Client: How does a nanobody grip a site made of a helical face, the strands beside it and a short loop? The target is a DUF1508 domain-containing protein.

Target: MIDYDSSPARYRGTIEVYAERPRVSDWNPPLPFEWRWRCKSRNGQILASGEGYRRKAGALNAIDAMFGSRPFYEYNDCHVVPWRLVIVDRHHDTTTGAVY

Starting nanobody: EVQLVESGGGLVQAGGSLRLSCAASGSTSSSYAARWYRQAPGKQRELVASILNNGNTFYVDSVKGRFTISRDNAENTLYLQMNSLKPEDTAVYYCWDRYSDNPDDYYWGQGTQVTVSS

Structure prediction before any mutation:
């Protein structure tokens, strides 16, 4: 579950979502714009990553599928330490949230 | 309706290996994402490993390098190879499988016991 409105006390680490564009000047037609993500520990070590998503929503769905605690919440009603979510869009605007 | 059945659990000595299987029945589509969880006595159920349909994997630190998650899409079977087992790996292991990009389209298995003796 992705929550953009929570203020958790701590995080397990950070999942960064970003758009990647190939070098434009070297290609005709330009390569497609794609969304990527990487999961980092608190120390900044990359724990997992994903690439090749045509849409931001696809990357976010994969993150929820891999890291989300939604089935755990429904089953055990337990306290979960979330991942920090940081999304940088194509215009360099940042959105923050949490992955529970 | 999909039903998930774990198997391969049992009693094993520390340092040993087990291979867990999670067989899906009634499914008409490939897995989108799958996970193994475990629950030790008196503790909360915890994530062990995840695998996406593109093959990307994630492991919690306590099992990284010792456990390998994999999926055979032709057999609709999720696996967990557990090597170098420790007594602290003793738990009931549950599979979880999601069959579409719809986050509500997931199922739990009933669990299989793994006991690691010293």
């Amino acid at each position: 579950m992705i929550d953009y409105d929570s203020s958790p006390a701590r995080y397990r680490g950070t999942i960064e979502v970003y758009a990647e564009r190939p070098r434009v000047s070297d290609w005709n037609p330009p390569l497609p714009f794609e969304w990527r993500w990487r999961c980092k520990s608190r120390n900044g070590q990359i724990l997992a990553s994903g690439e090749g998503y045509r849409r931001k929503a696809g990357a976010l769905n994969a993150i929820d599928a891999m890291f989300g605690s939604r089935p755990f919440y429904e089953y055990n009603d337990c306290h979960v330490v979330p991942w920090r979510l940081v999304i940088v869009d194509r215009h360099h605007d940042t959105t923050t949230g949490a992955v529970y | 309706e999909v039903q998930l059945v774990e198997s391969g659990g049992g009693l094993v000595q520390a340092g040993g290996s087990l291979r867990l299987s999670c067989a899906a029945s009634g499914s008409t589509s490939s897995s989108y994402a799958a996970r193994w969880y475990r629950q030790a006595p008196g503790k909360q159920r915890e994530l062990v490993a995840s695998i996406l349909n593109n093959g990307n994997t994630f492991y919690v630190d306590s099992v990284k390098g010792r456990f390998t998650i994999s999926r055979d899409n032709a057999e609709n079977t999720l696996y967990l190879q557990m090597n170098s087992l420790k007594p602290e790996d003793t738990a009931v292991y549950y599979c979880w499988d999601r069959y579409s990009d719809n986050p509500d389209d997931y199922y739990w298995g009933q669990g299989t016991q793994v006991t690691v003796s010293s």

Consultant: It has to satisfy mixed chemistry. The target offers nonpolar L47, A65, M66, F67, P71, F72 and W83, alongside polar N61, acidic D64, basic R70 and exposed backbone. A binder must cover the greasy parts without stranding the polar ones. All structures and binding outcomes here come from computed models, not measurements. Numbering runs sequentially along each chain rather than by an antibody scheme, and every substitution is in the binder.

Client: The first trial makes T28→N and S31→F in CDR1, where neither original residue steadily touches the target. Tell me whether this affects binding.

Consultant: It seems to: predicted binding improves, and this becomes the current lead. Neither new residue makes steady contact, but binder R98 now packs on target A65, and binder Y106 on target E74. The effect may be indirect, through loop shape, and neither substitution can be credited alone.

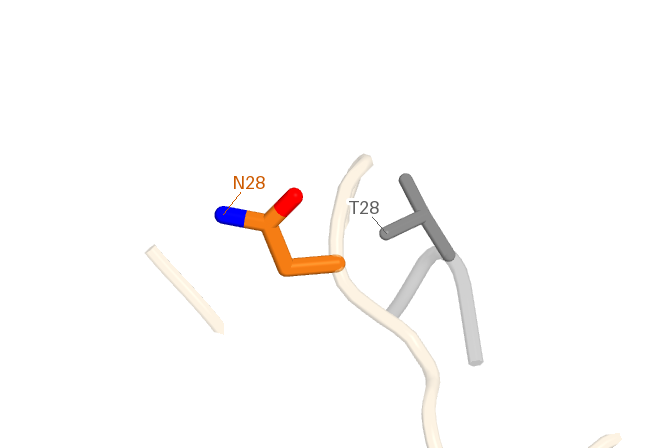
T28→N, with no target residue near enough to draw; close-ups show old side chains in gray, new ones in orange and target residues in blue. Each close-up shows one of several predicted models, with close polar atoms joined by dashes; the discussion ignores those that don't recur across predictions.

Client: Next is D101→S in CDR3, where the aspartate's backbone hydrogen-bonds to target N61. What is the expected outcome?

Consultant: Probably improved binding, so S101 joins the current lead. Serine keeps the backbone bond, while binder Y106 loses its packing on target E74. The contacts don't explain the gain, though removing a negative charge may help near target D64.

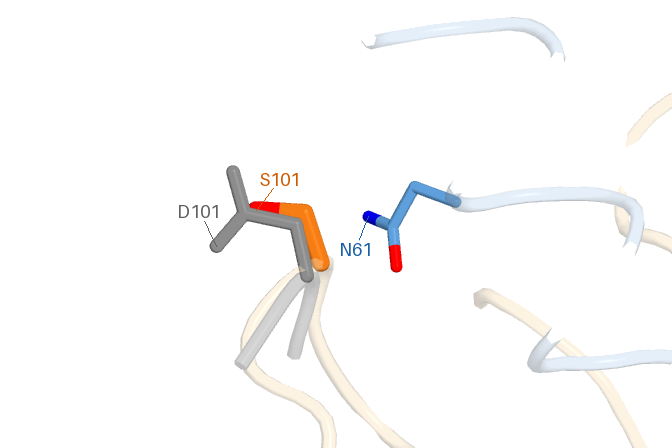
D101→S beside target N61.

Client: Y106 in CDR3 now has no steady target contact. Is Y106→L an upgrade over the current lead?

Consultant: No, it's a large predicted downgrade, and the variant has no reliable bound arrangement. Lost contacts can't account for that. Perhaps the aromatic ring supports CDR3 in a way leucine cannot.

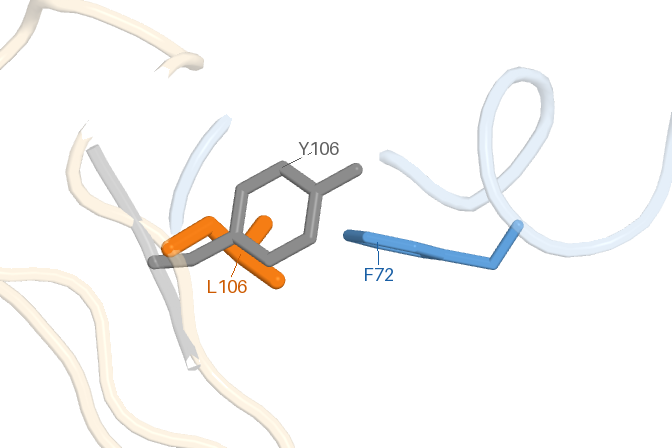
Y106→L overlaid on the earlier pose, near target F72.

Client: R98 in CDR3 forms a salt bridge with target D64, hydrogen-bonds to N61 and packs on A65. Does R98→M weaken or strengthen the association?

Consultant: It weakens it sharply in the prediction, leaving no dependable pose. Methionine keeps a long, flexible chain but lacks the charge and hydrogen-bond donors, so nonpolar packing alone is apparently insufficient here.

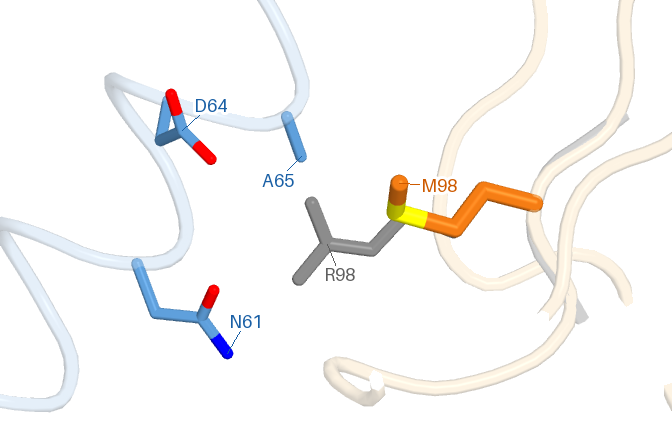
R98→M overlaid on the earlier pose, with target N61, D64 and A65.

Client: R35 in CDR1 hydrogen-bonds to the target backbone at D64, A65 and G68, while Y106 has no steady partner. Tell me whether R35→N with Y106→F affects binding.

Consultant: It seems to: modelled binding weakens greatly, and the nanobody's placement becomes uncertain. Arginine suits the carbonyls exposed where a helix ends, and asparagine is probably too short to reach them. Losing the tyrosine hydroxyl could also contribute.

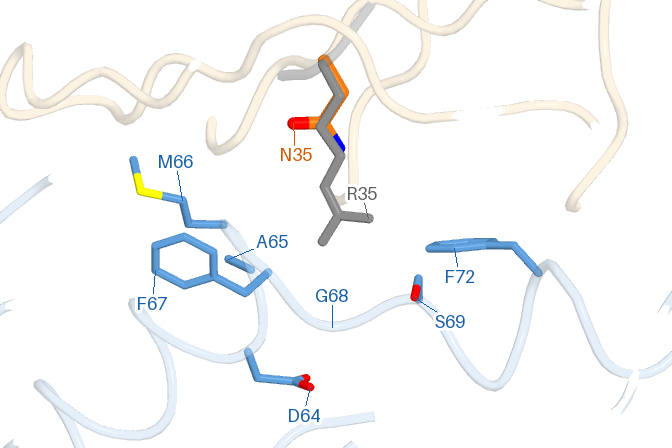
R35→N overlaid on the earlier pose, with the target stretch from D64 to S69 and F72.

Client: Now R35→H changes that same backbone-binding arginine, together with N54→G in CDR2, where asparagine only grazes target Y53. What outcome is expected?

Consultant: Probably much diminished binding, with no convincing complex. Histidine is shorter than arginine and mostly neutral, which makes it the likelier cause, but glycine might also loosen CDR2.

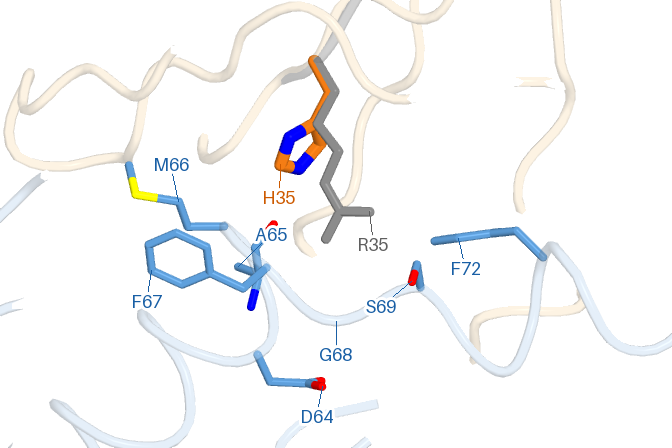
R35→H overlaid on the earlier pose, facing target D64, A65 and G68.

Client: Y32 in CDR1 hydrogen-bonds to target N61 and rests against N61 and A65. S50 in CDR2 touches target M66 and bonds to its backbone. Is Y32→R with S50→T an upgrade?

Consultant: No, it's a steep computed downgrade, without a trustworthy pose. Arginine gives up the flat ring against the helix, and threonine adds a methyl group where space may be tight. Either could be responsible.

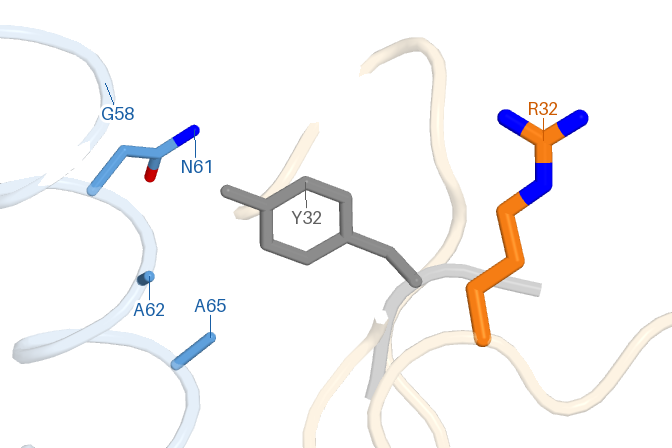
Y32→R overlaid on the earlier pose, with target G58, N61, A62 and A65.

Client: T57 in CDR2 lightly brushes target L47, A48 and M66, and R98 engages target N61, D64 and A65. Does T57→D with R98→Y weaken or strengthen the association?

Consultant: It's predicted to weaken it severely, and no clear binding mode emerges. Tyrosine, like methionine, cannot make the salt bridge. Aspartate also brings a charge beside nonpolar surface, so both may hurt.

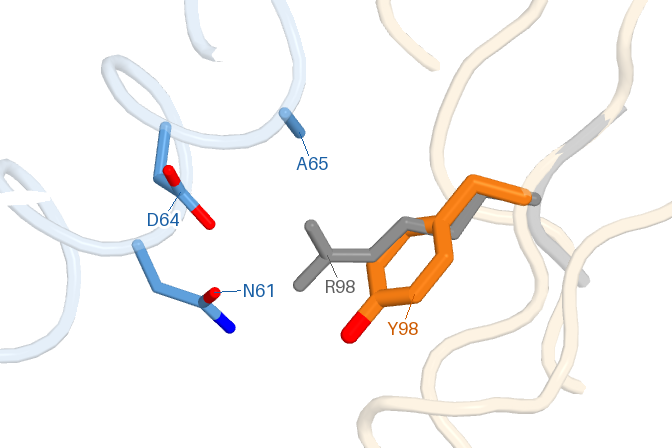
R98→Y overlaid on the earlier pose, with target N61, D64 and A65.

Client: A33 in CDR1 sits against target A65, and F58 in CDR2 against target L47, A48, M66, F67 and W83. Tell me whether A33→I with F58→Y affects binding.

Consultant: It seems to: predicted binding drops steeply, and the pose is unresolved. Isoleucine may crowd the helix, while tyrosine may push a hydroxyl into a greasy patch. This trial can't separate the two.

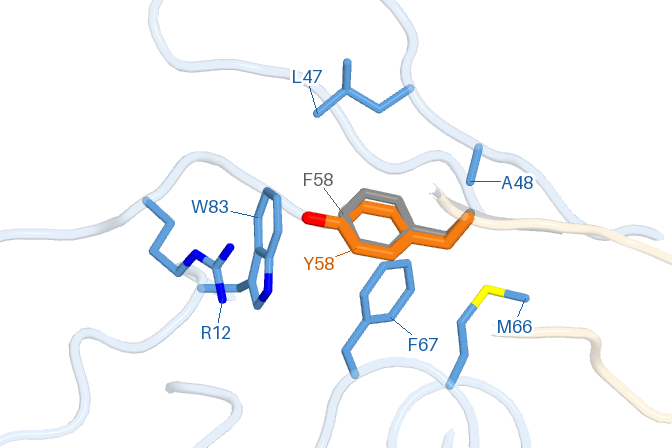
F58→Y overlaid on the earlier pose, with target R12, L47, A48, M66, F67 and W83.

Client: What is expected from Y32→F with R35→N? The tyrosine contacts target N61 and A65, and the arginine bonds to backbone around the helix end.

Consultant: Probably far weaker binding, with no settled placement. Phenylalanine keeps the ring but cannot hydrogen-bond to target N61. Since R35→N also appears in an earlier losing pair, the missing arginine could be explanation enough.

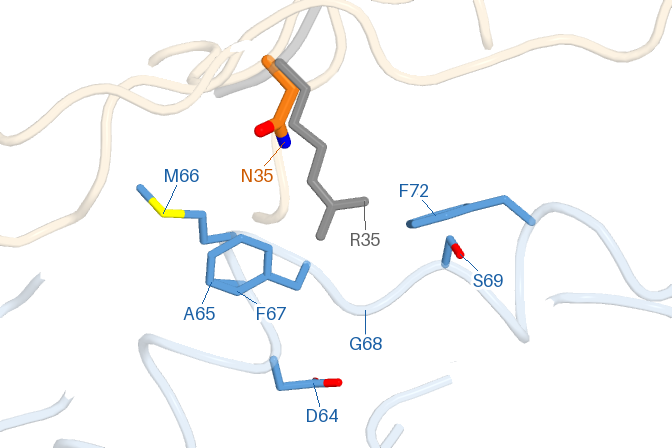
R35→N overlaid on the earlier pose, near target D64, A65, G68 and F72.

Client: Is F58→H alone an upgrade? The phenylalanine covers the target patch around L47, M66, F67 and W83.

Consultant: No, it's a major downgrade in the models, which find no credible pose. Histidine is aromatic but smaller and more polar, so this patch probably needs a hydrophobic ring.

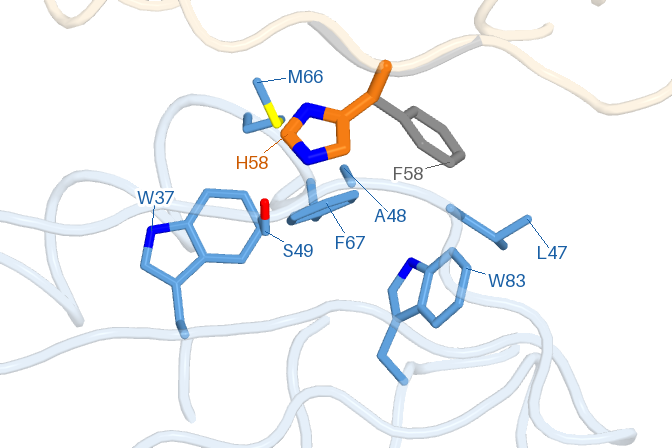
F58→H overlaid on the earlier pose, with target W37, L47, M66, F67 and W83.

Client: R35 and S50 both hydrogen-bond to the target backbone, the serine at M66. Does R35→L with S50→G weaken or strengthen the association?

Consultant: It weakens it greatly, by prediction, and the docking becomes unreliable. Neither replacement has a side-chain donor, so those backbone groups presumably lose their partners. Each substitution's share is unknown.

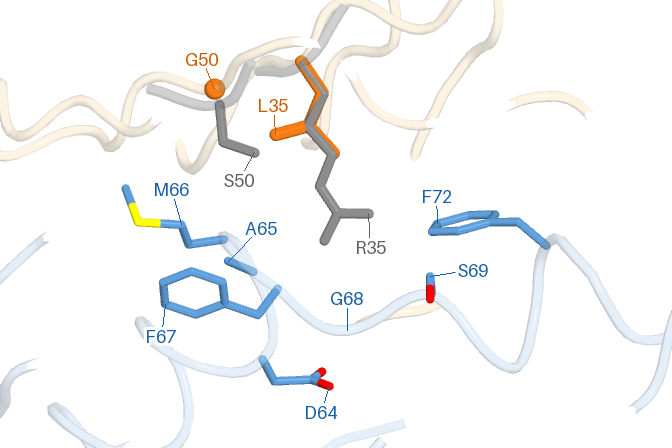
R35→L and S50→G, with the target stretch from D64 to S69 and F72.

Client: Tell me whether R35→H by itself affects binding, given the arginine's bonds to target D64, A65 and G68.

Consultant: It seems to: computed binding weakens drastically, again with no firm pose. Changing R35 is therefore sufficient for the loss. A need for arginine's reach and multiple donors would fit the asparagine and leucine variants too.

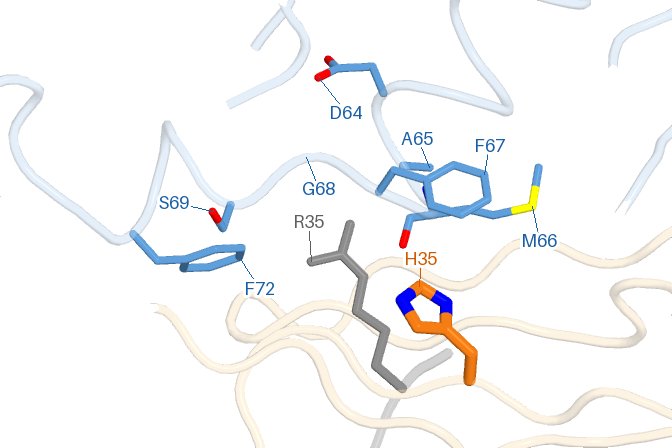
R35→H facing target D64, A65 and G68.

Client: Y32 lies on target N61 and A65, and L52 in CDR2 on target A65 and M66. What is the expected outcome of Y32→W with L52→I?

Consultant: Probably heavily diminished binding, with no well-defined complex. Tryptophan is bulkier, and isoleucine branches closer to the backbone. Either might spoil the fit against the helix.

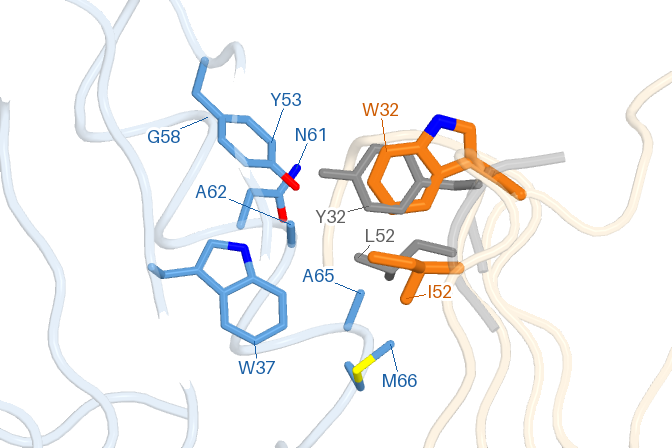
Y32→W and L52→I, with target W37, Y53, N61, A62, A65 and M66.

Client: Is L52→A with S101→R an upgrade? The leucine packs against target A65 and M66, and the serine's backbone bonds to target N61.

Consultant: No, it's a large predicted downgrade, and the pose is uncertain. Alanine likely leaves a gap over the helix. Arginine could keep a backbone bond, but its bulk and charge may cause separate trouble.

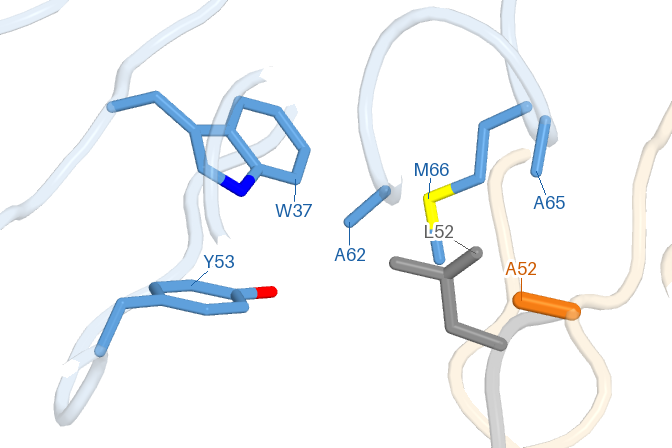
L52→A, with target W37, Y53, A62, A65 and M66.

Client: In CDR2, N54 just skims target Y53, and T57 skims target L47, A48 and M66. Does N54→S with T57→A weaken or strengthen the association?

Consultant: It strengthens it in the prediction, and both substitutions enter the current lead. S54 has no steady contact, A57 keeps the same faint ones, and binder L52 gains packing on target A62. Smaller side chains may let the loop settle better, though neither is tested alone.

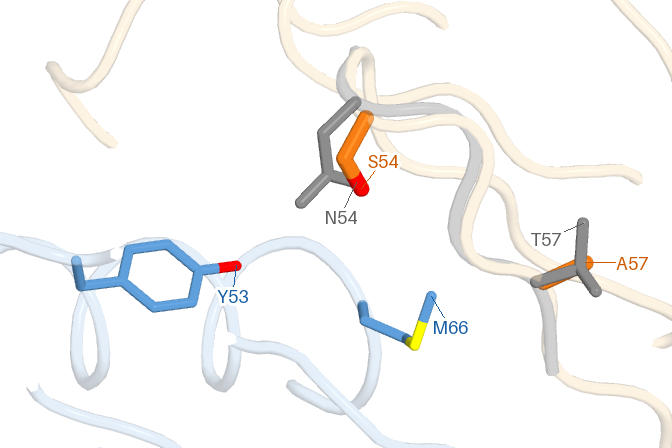
N54→S and T57→A, near target Y53 and M66.

Client: L52 now packs against target A62 and M66. Tell me whether L52→T affects binding.

Consultant: It seems to: modelled binding falls sharply, with no reliable arrangement. Threonine is shorter, polar and branched near the backbone. Together with the isoleucine and alanine pairs, this suggests that leucine's shape matters as well as its greasiness.

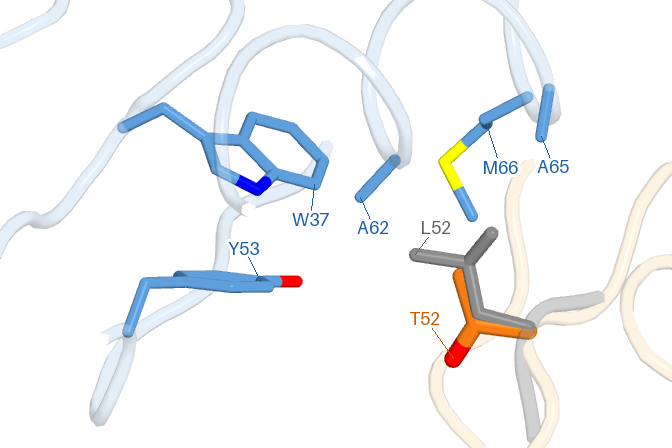
L52→T overlaid on the earlier pose, with target W37, Y53, A62, A65 and M66.

Client: Which design is best overall?

Consultant: The one carrying T28→N, S31→F, N54→S, T57→A and D101→S. It is predicted to bind far better than the start, with a confidently modelled interface.

Final nanobody: EVQLVESGGGLVQAGGSLRLSCAASGSNSSFYAARWYRQAPGKQRELVASILNSGNAFYVDSVKGRFTISRDNAENTLYLQMNSLKPEDTAVYYCWDRYSSNPDDYYWGQGTQVTVSS

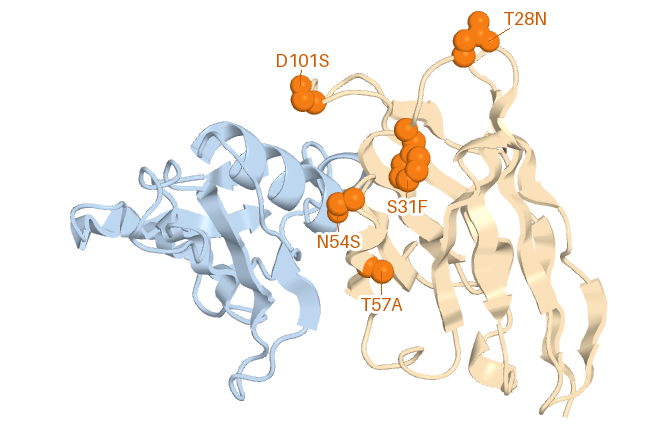
The final complex, with the target pale blue, the binder pale orange and side chains that differ from the start as orange spheres.

Client: So what does this target want from a binder?

Consultant: The predictions favor arginine at binder position 35 for the target backbone at D64, A65 and G68, and at 98 for a salt bridge with target D64. They favor phenylalanine at 58 on the target patch around F67 and W83, and leucine at 52 against target A62 and M66. Single substitutions support all four choices.

Binder Y32 and the small A33 and S50 also fit against the helix, but they change only in pairs, so their individual importance is less certain. Other contacts go untested: binder N56 with the backbone of target S49, D104 with target R70, R45 with target F72, and W96 and W108 with target P71.

The predicted gains come from peripheral positions, mostly through small or neutral polar side chains. The models argue against replacing either key arginine, adding polarity at 52 or 58, or assuming that a residue without steady contacts, such as binder Y106, is free to change.